The surface this binder covers runs from a patch of helices, where greasy side chains lie among charged ones, across a loop and onto strands rich in lysine. It belongs to the 50S ribosomal protein L23 of Candidatus Tagabacteria, and the binder is a helical miniprotein of 93 residues.

Target sequence: MPASKAPASKSALAARILVRPHATEKATTLAEQNIYTFRVFPKANKILIKKMIKEMYGFEPVKIRITKVLPKKILSKGKIGIKPGFKKALVYLKKSDKIELV

Starting binder: SEFARVYATVARIAERIRRSDDAKGLIDELRRFAMRKKRENPRRAVMQFFVFNNIYLFLLDMIEGADERKRRYLERLRRIIERELEEVIRENQ

Co-folded model of the target and the binder:
């Protein structure tokens, strides 16, 4: 594949990985502060997440903070469903390290 | 890039799962793909994790929007993917 993929591919991939729908505004605000939000499997650890960021983008995270998002019951079309939980990883990068979200 | 190509493959499989009533063959395809990536770079647990983590996230999105029948089916697939992820994390490669 030609080299045309690097910046556009990273941006598209980051957008798909980093934010859920409707969490975009907060994740976008954090990204302005070089804090990038990833959704990950609940049992993922900081070591694996750090490796993923390093291999995908070449950046060494300054810090990673983990937040669990618990499952919620939701009402959809008159029936009770469940919005599955996930883990959010807030990845702090140096000012020089930018992940383009759009 | 390699991650972009892997993501595209996972996304295509996820879309087929979304439209299918029987995704067993698609999960087997995903396993074969992930195993091939492991063989190409045995010391890169990151790539296996990337494959299964992304299909896991696609499944979460599908589950939220699904009717009851589809949701139950997708939840079974999610548990299968969770077991794969747990194994990859345990191996920590």

All structures and outcomes here are computed, with the effect of each change inferred from a predicted interface rather than measured. Each mutant is built on the best design so far, the parent, and compared with it. Changes always refer to the binder.

Is A45T predicted to be an improvement on the parent? Yes, it is. The loop alanine has no lasting contact, whereas threonine hydrogen-bonds to target E55, with its backbone taking part too. Its small polar side chain probably helps fasten the loop to this helix. A45T is carried forward.

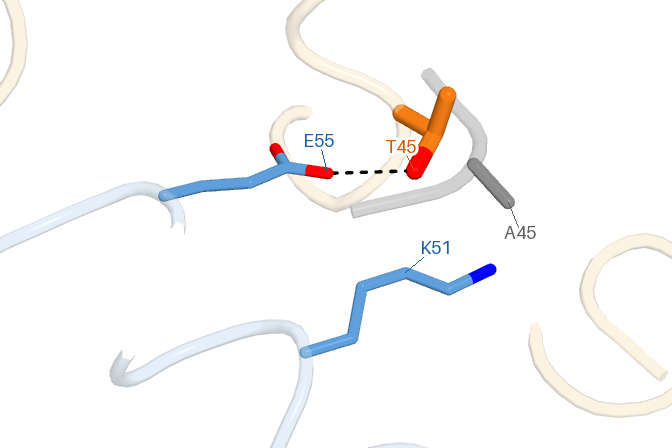
A45T beside target K51 and E55, with the old side chain gray, the new one orange and target residues blue. Throughout, dashed lines are the polar contacts of just the one model drawn; the description keeps to bonds found in a majority of the models.

How does R44L+N53P+D61F fare in the prediction? It fares far worse, with no reliable placement on the target. In the parent, R44 only grazes target E55, but on the binder's third helix N53 hydrogen-bonds to the backbone of target R39 and F41, and D61 forms a salt bridge with that arginine. Proline can neither donate those bonds nor sit easily in a helix, and phenylalanine has no charge, so either could be responsible.

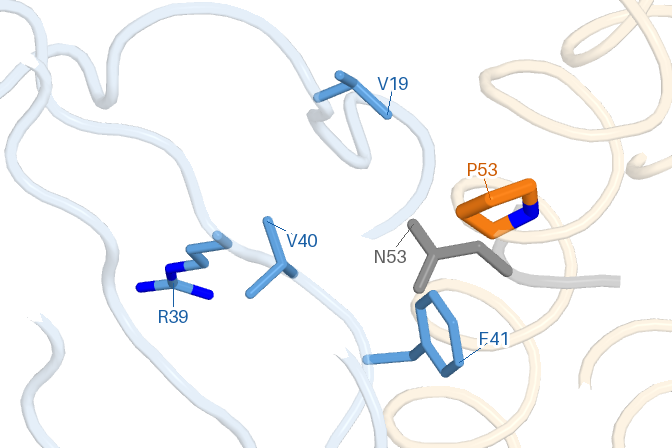
N53P with target V19, R39, V40 and F41.

How does R71S look for predicted binding? Unremarkable, with little difference. The arginine, on the fourth helix, just brushes target I74, S76 and G81, and serine keeps no regular contact. There seems to be little to lose here.

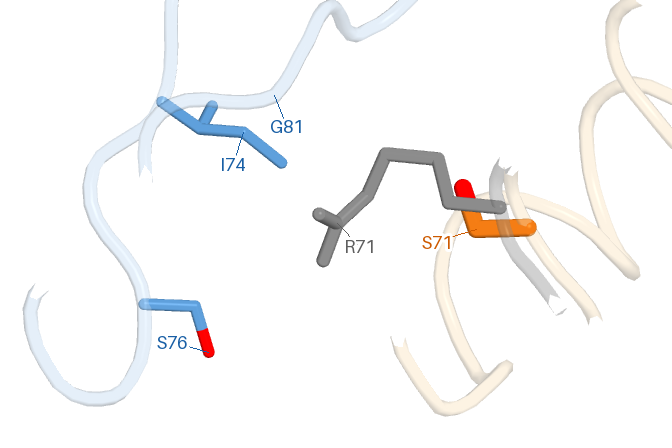
R71S with target I74, S76 and G81.

Does F3Y make the modelled association less stable? No, stability is about the same. Both rings rest against target E55 and M56 from the first helix. Tyrosine adds a hydrogen bond to that glutamate without evident benefit, so the parent stays.

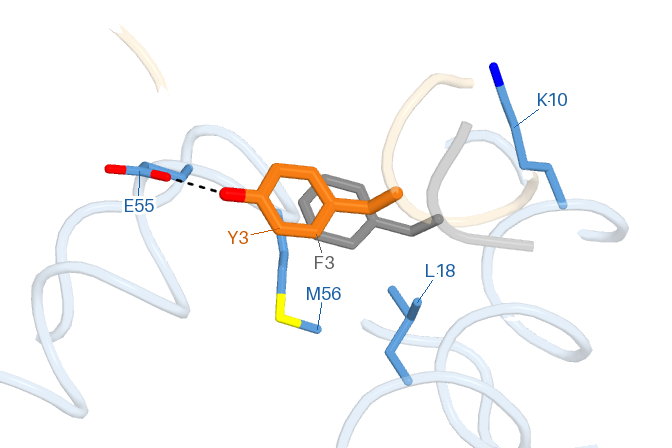
F3Y near target E55 and M56.

True or false: F3N+E64A+L85K+Q93Y would boost predicted affinity. False; it falls steeply, and the complex has no dependable arrangement. The changes remove the ring against target E55 and M56, a salt bridge to target K83 and a leucine against target F41, while the terminal Q93 hardly meets the target. Several supports go together, so none can be singled out.

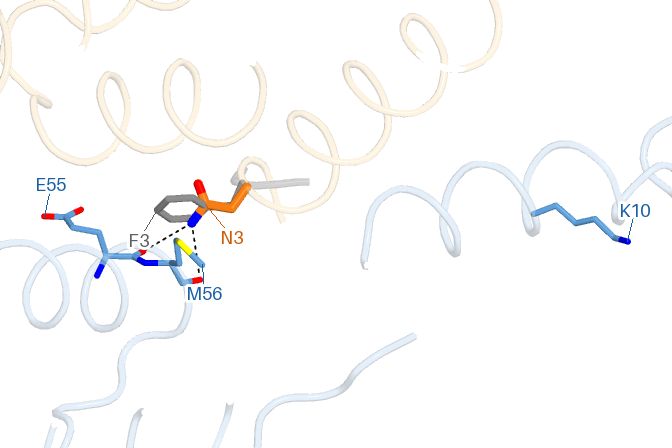
F3N with target K10, E55 and M56.

Is L57F expected to improve on the parent? No, they are roughly equal. Leucine, on the third helix, lies against target R39, and phenylalanine also reaches target V40, F41 and F86. But the binder shifts, and its Y56 and L60 lose contacts nearby, which may cancel the gain.

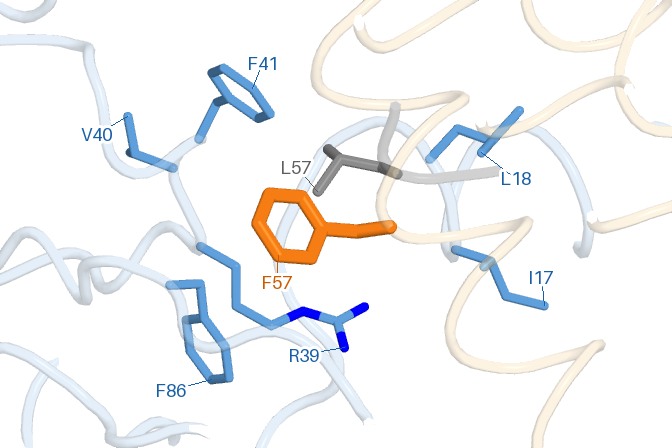
L57F among target R39, V40, F41 and F86.

How does the prediction for Y7H+D61N+E68Q+E86Y compare? It is worse. Histidine gives up the tyrosine's packing on target P7, L13 and I17. Neutralizing the three acids breaks salt bridges to target R39 and K43 and loosens contact with target K79. Less negative charge plausibly suits this basic surface poorly, though the lost packing may matter too.

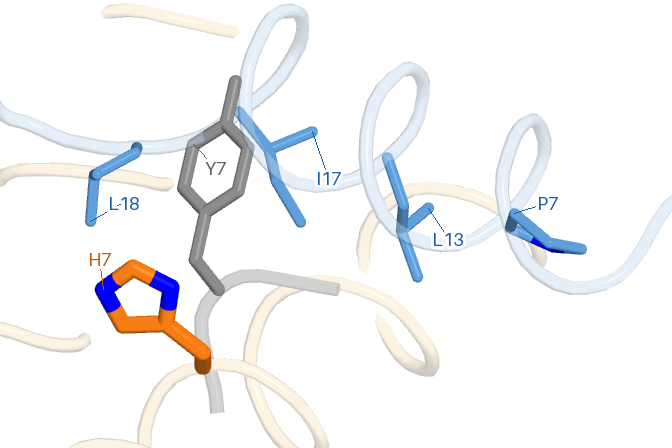
Y7H near target P7, L13 and I17.

What is the predicted outlook for R44L+L57M+E68D? Promising: binding improves. Like arginine, L44 only skims target E55. The flexible M57 extends beyond target R39 to V40 and F86, and D68, on the fourth helix, trades contact with target K79 for a hydrogen bond to target S76. Either new interaction could help, and all three changes enter the parent.

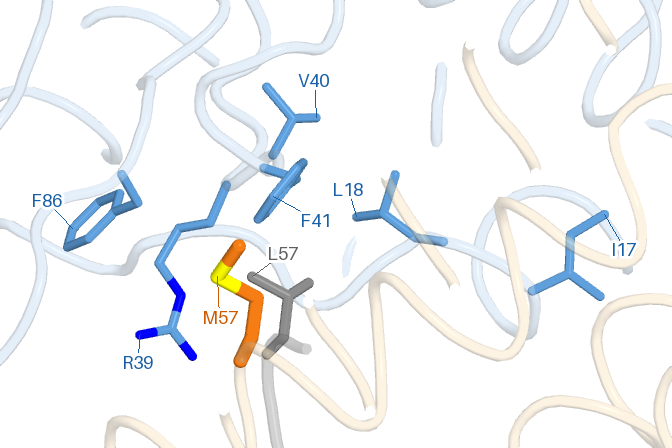
L57M among target R39, V40, F41 and F86.

Does S1F+F49V+E64W destabilize the modelled complex? Yes, it becomes less stable. Position 1 stays clear of the target. On the third helix, valine keeps target L48 and M52 but no longer reaches A44, while tryptophan lies against target K83 without the glutamate's salt bridges to K72 and K83. Both poorer filling and lost charge pairing are plausible causes.

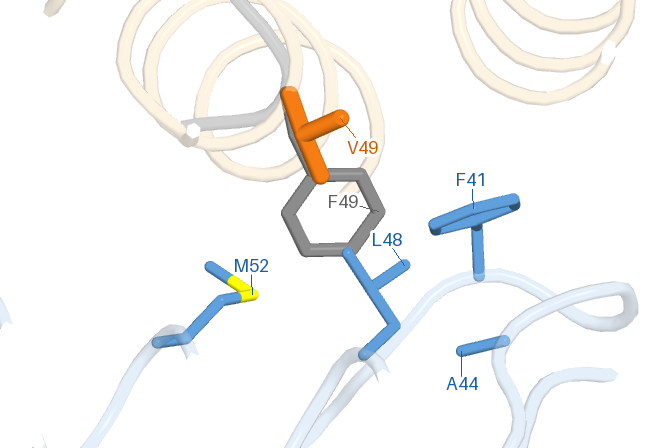
F49V with target A44, L48 and M52.

True or false: A4L+Y7I+L60H+E82M would raise computed affinity. False; it goes down. L4 finds no stable partner, and I7 moves onto target A14 and L18. H60 keeps the leucine's contacts with target P84 and F86 and adds a hydrogen bond to the proline's backbone, while M82 reaches target P42 as well as F41. Yet the binder shifts, and M57 loses target V40, so the additions may come at the expense of the overall fit.

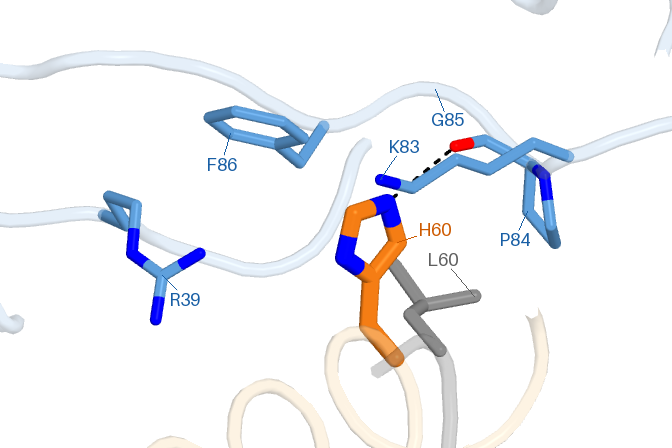
L60H near target K83, P84 and F86.

Does L44F come out ahead of the parent in the prediction? No, it is a step backward. The leucine's faint contact with target E55 disappears, as do the hydrogen bonds that binder T45 and V46 make to it. With only one change made, the likely reading is that a bulky ring unsettles the neighboring loop residues.

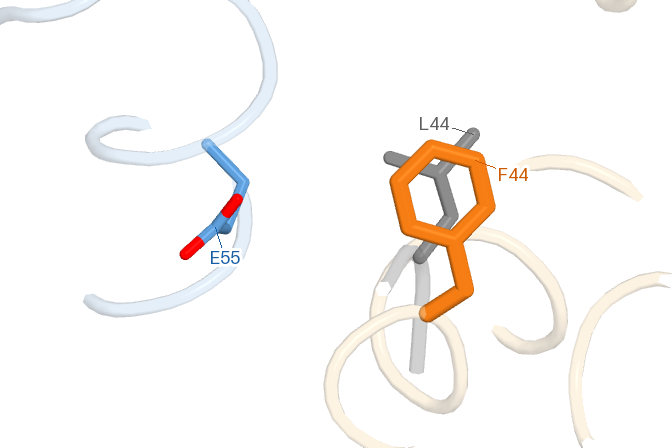
L44F beside target E55.

How is F49Y predicted to fare? About equally. Tyrosine covers target A44, L48 and M52 just as phenylalanine does. The ring appears to do the work on this hydrophobic patch, and the hydroxyl earns no place in the parent.

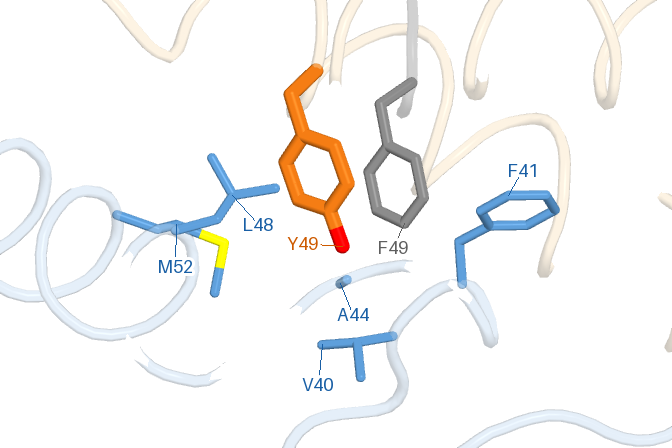
F49Y against target A44, L48 and M52.

How does M35E+E75D+E82D+N92L look for modelled binding? Favorable: it improves. Position 35, on the second helix, stays off the interface. On the fourth, D75 still grazes target P84 and D82 still meets target F41, while L92 loses the asparagine's hydrogen bond to target K51 and most of its contact with L48. Binder D68 and R71 settle against target K79 and G81. These contacts do not clearly explain the gain, but all four changes are kept.

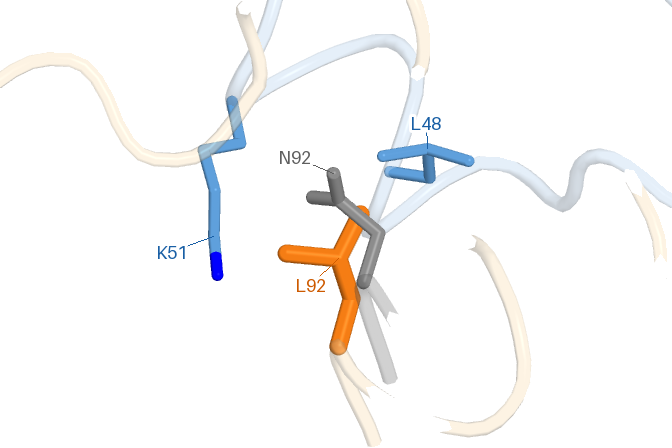
N92L near target L48 and K51.

Is the predicted association less stable with A11T+L44F+L85M? Yes, much less. Position 11 remains out of contact, and F44 again loses touch with target E55. Methionine takes over the leucine's contact with target F41, but binder E86 slips off that ring. L44F is a suspect, having hurt on its own, though the contacts hardly account for so large a drop.

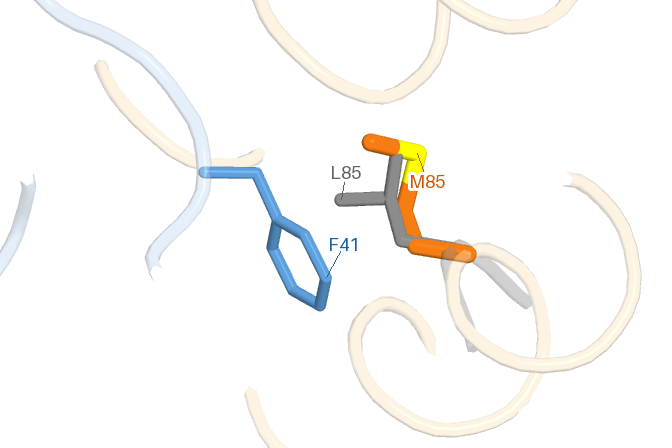
L85M against target F41.

True or false: Y7W+A8P+L92F would increase expected affinity. False; it stays level. Tryptophan adds target V19 to the tyrosine's contact with I17, and F92 nestles against target I47, L48 and K51, where leucine makes scant contact. P8 has no partner and may strain the first helix, perhaps offsetting the extra packing.

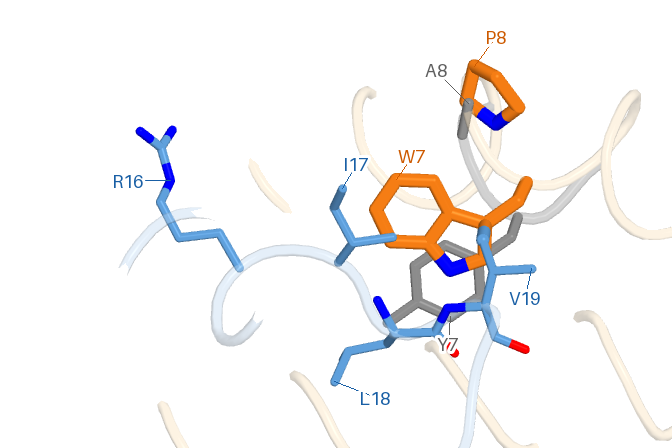
Y7W+A8P with target R16, I17, L18 and V19.

Is L44W+E64A+D75V+R78K a predicted improvement? No, it is a long step backward. W44 and V75 lose their predecessors' light contacts, K78 still meets target P84, and A64 cannot form salt bridges with target K72 and K83. The binder shifts, and T45 loses its hydrogen bonds to target E55. This echoes L44F, although the missing acid may contribute.

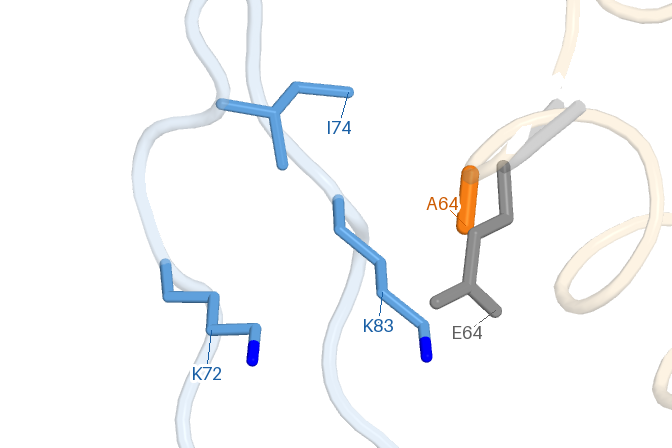
E64A with target K72, I74 and K83.

How does Y56L+E64Y+D68S fare by computation? Far worse, with no trustworthy docked position. The parent's Y56 rests on target F41, E64 pairs with target K72 and K83, and D68 lies against target K79. Removing a ring and two acids at once probably costs too much along the loop and the lysine-rich strands.

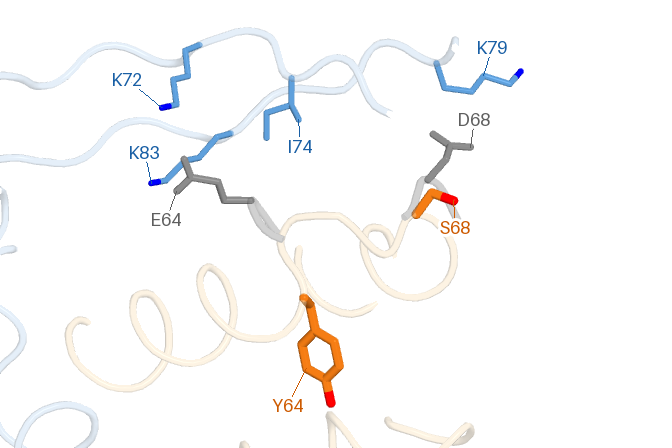
E64Y+D68S laid onto the parent's pose, near target K72, K79 and K83.

How does predicted binding look with A4S+A11F+M57I? Essentially unchanged. Positions 4 and 11 stay away from the target. Isoleucine retains target R39 but loses V40 and F86, while binder Y56 gains target P42 and a hydrogen bond to the backbone of G85. Positions 56 and 57 seem to trade contacts, as they do with L57F and L57M.

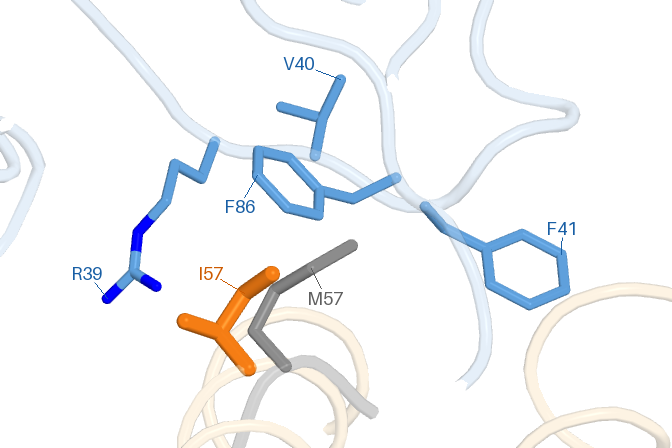
M57I with target R39, V40, F41 and F86.

Does A11V+F58D+L85N weaken the modelled association? Yes, greatly. V11 makes no lasting contact, and the polar N85 still lies against target F41. On the third helix, F58 only brushes target R16, whereas aspartate forms a salt bridge with target R20. However, T45 loses its hydrogen bonds to target E55. Replacing two hydrophobic residues may disturb the binder's own packing, which a new salt bridge would not repair.

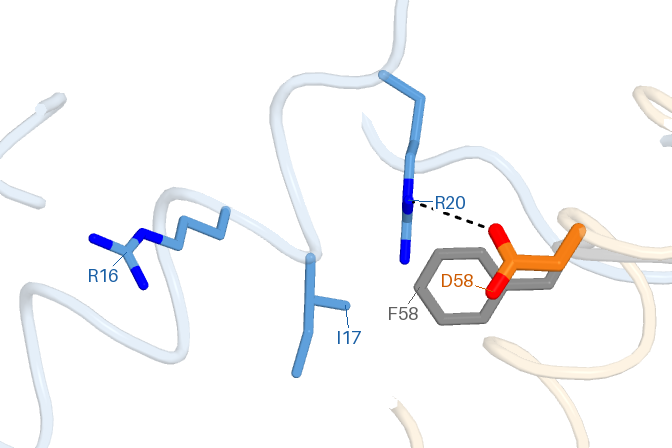
F58D near target R16, I17 and R20.

The best design overall is therefore the last parent, carrying M35E+R44L+A45T+L57M+E68D+E75D+E82D+N92L. It is predicted to bind far better than the start, with a confidently modelled interface.

Final binder: SEFARVYATVARIAERIRRSDDAKGLIDELRRFAERKKRENPRLTVMQFFVFNNIYMFLLDMIEGADDRKRRYLDRLRRIIDRELEEVIRELQ

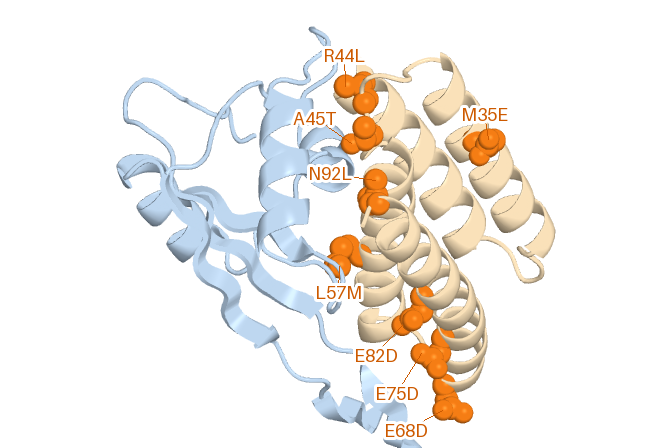
The final complex, with the target pale blue, the binder pale orange and side chains that differ from the start as orange spheres.

What, then, does this target want? At its helical patch, the predictions favor threonine at binder position 45, hydrogen-bonded to target E55, the only gain traced to a single change. Around it, they favor an aromatic ring at 49 over target A44, L48 and M52, with F3, V46 and F50 covering the neighboring surface.

In the middle, the favored design uses N53 to bond to the target's backbone and surrounds target F41 with Y56, D82, L85, E86 and I89. Hydrophobic residues at 57 and 60 continue the packing toward target F86 and P84, with some latitude at 57. The basic residues are best met by acids: binder D61 for target R39, E64 for K72 and K83, and E86 for K43.

The predictions argue against a bulky ring at 44 and, less directly, against proline at 53. Every mutant that replaces E64 or L85 also does worse, though always alongside other changes. Extra contacts alone are often not enough, and the favored changes leave the hydrogen bonds to target E55 and these salt bridges in place.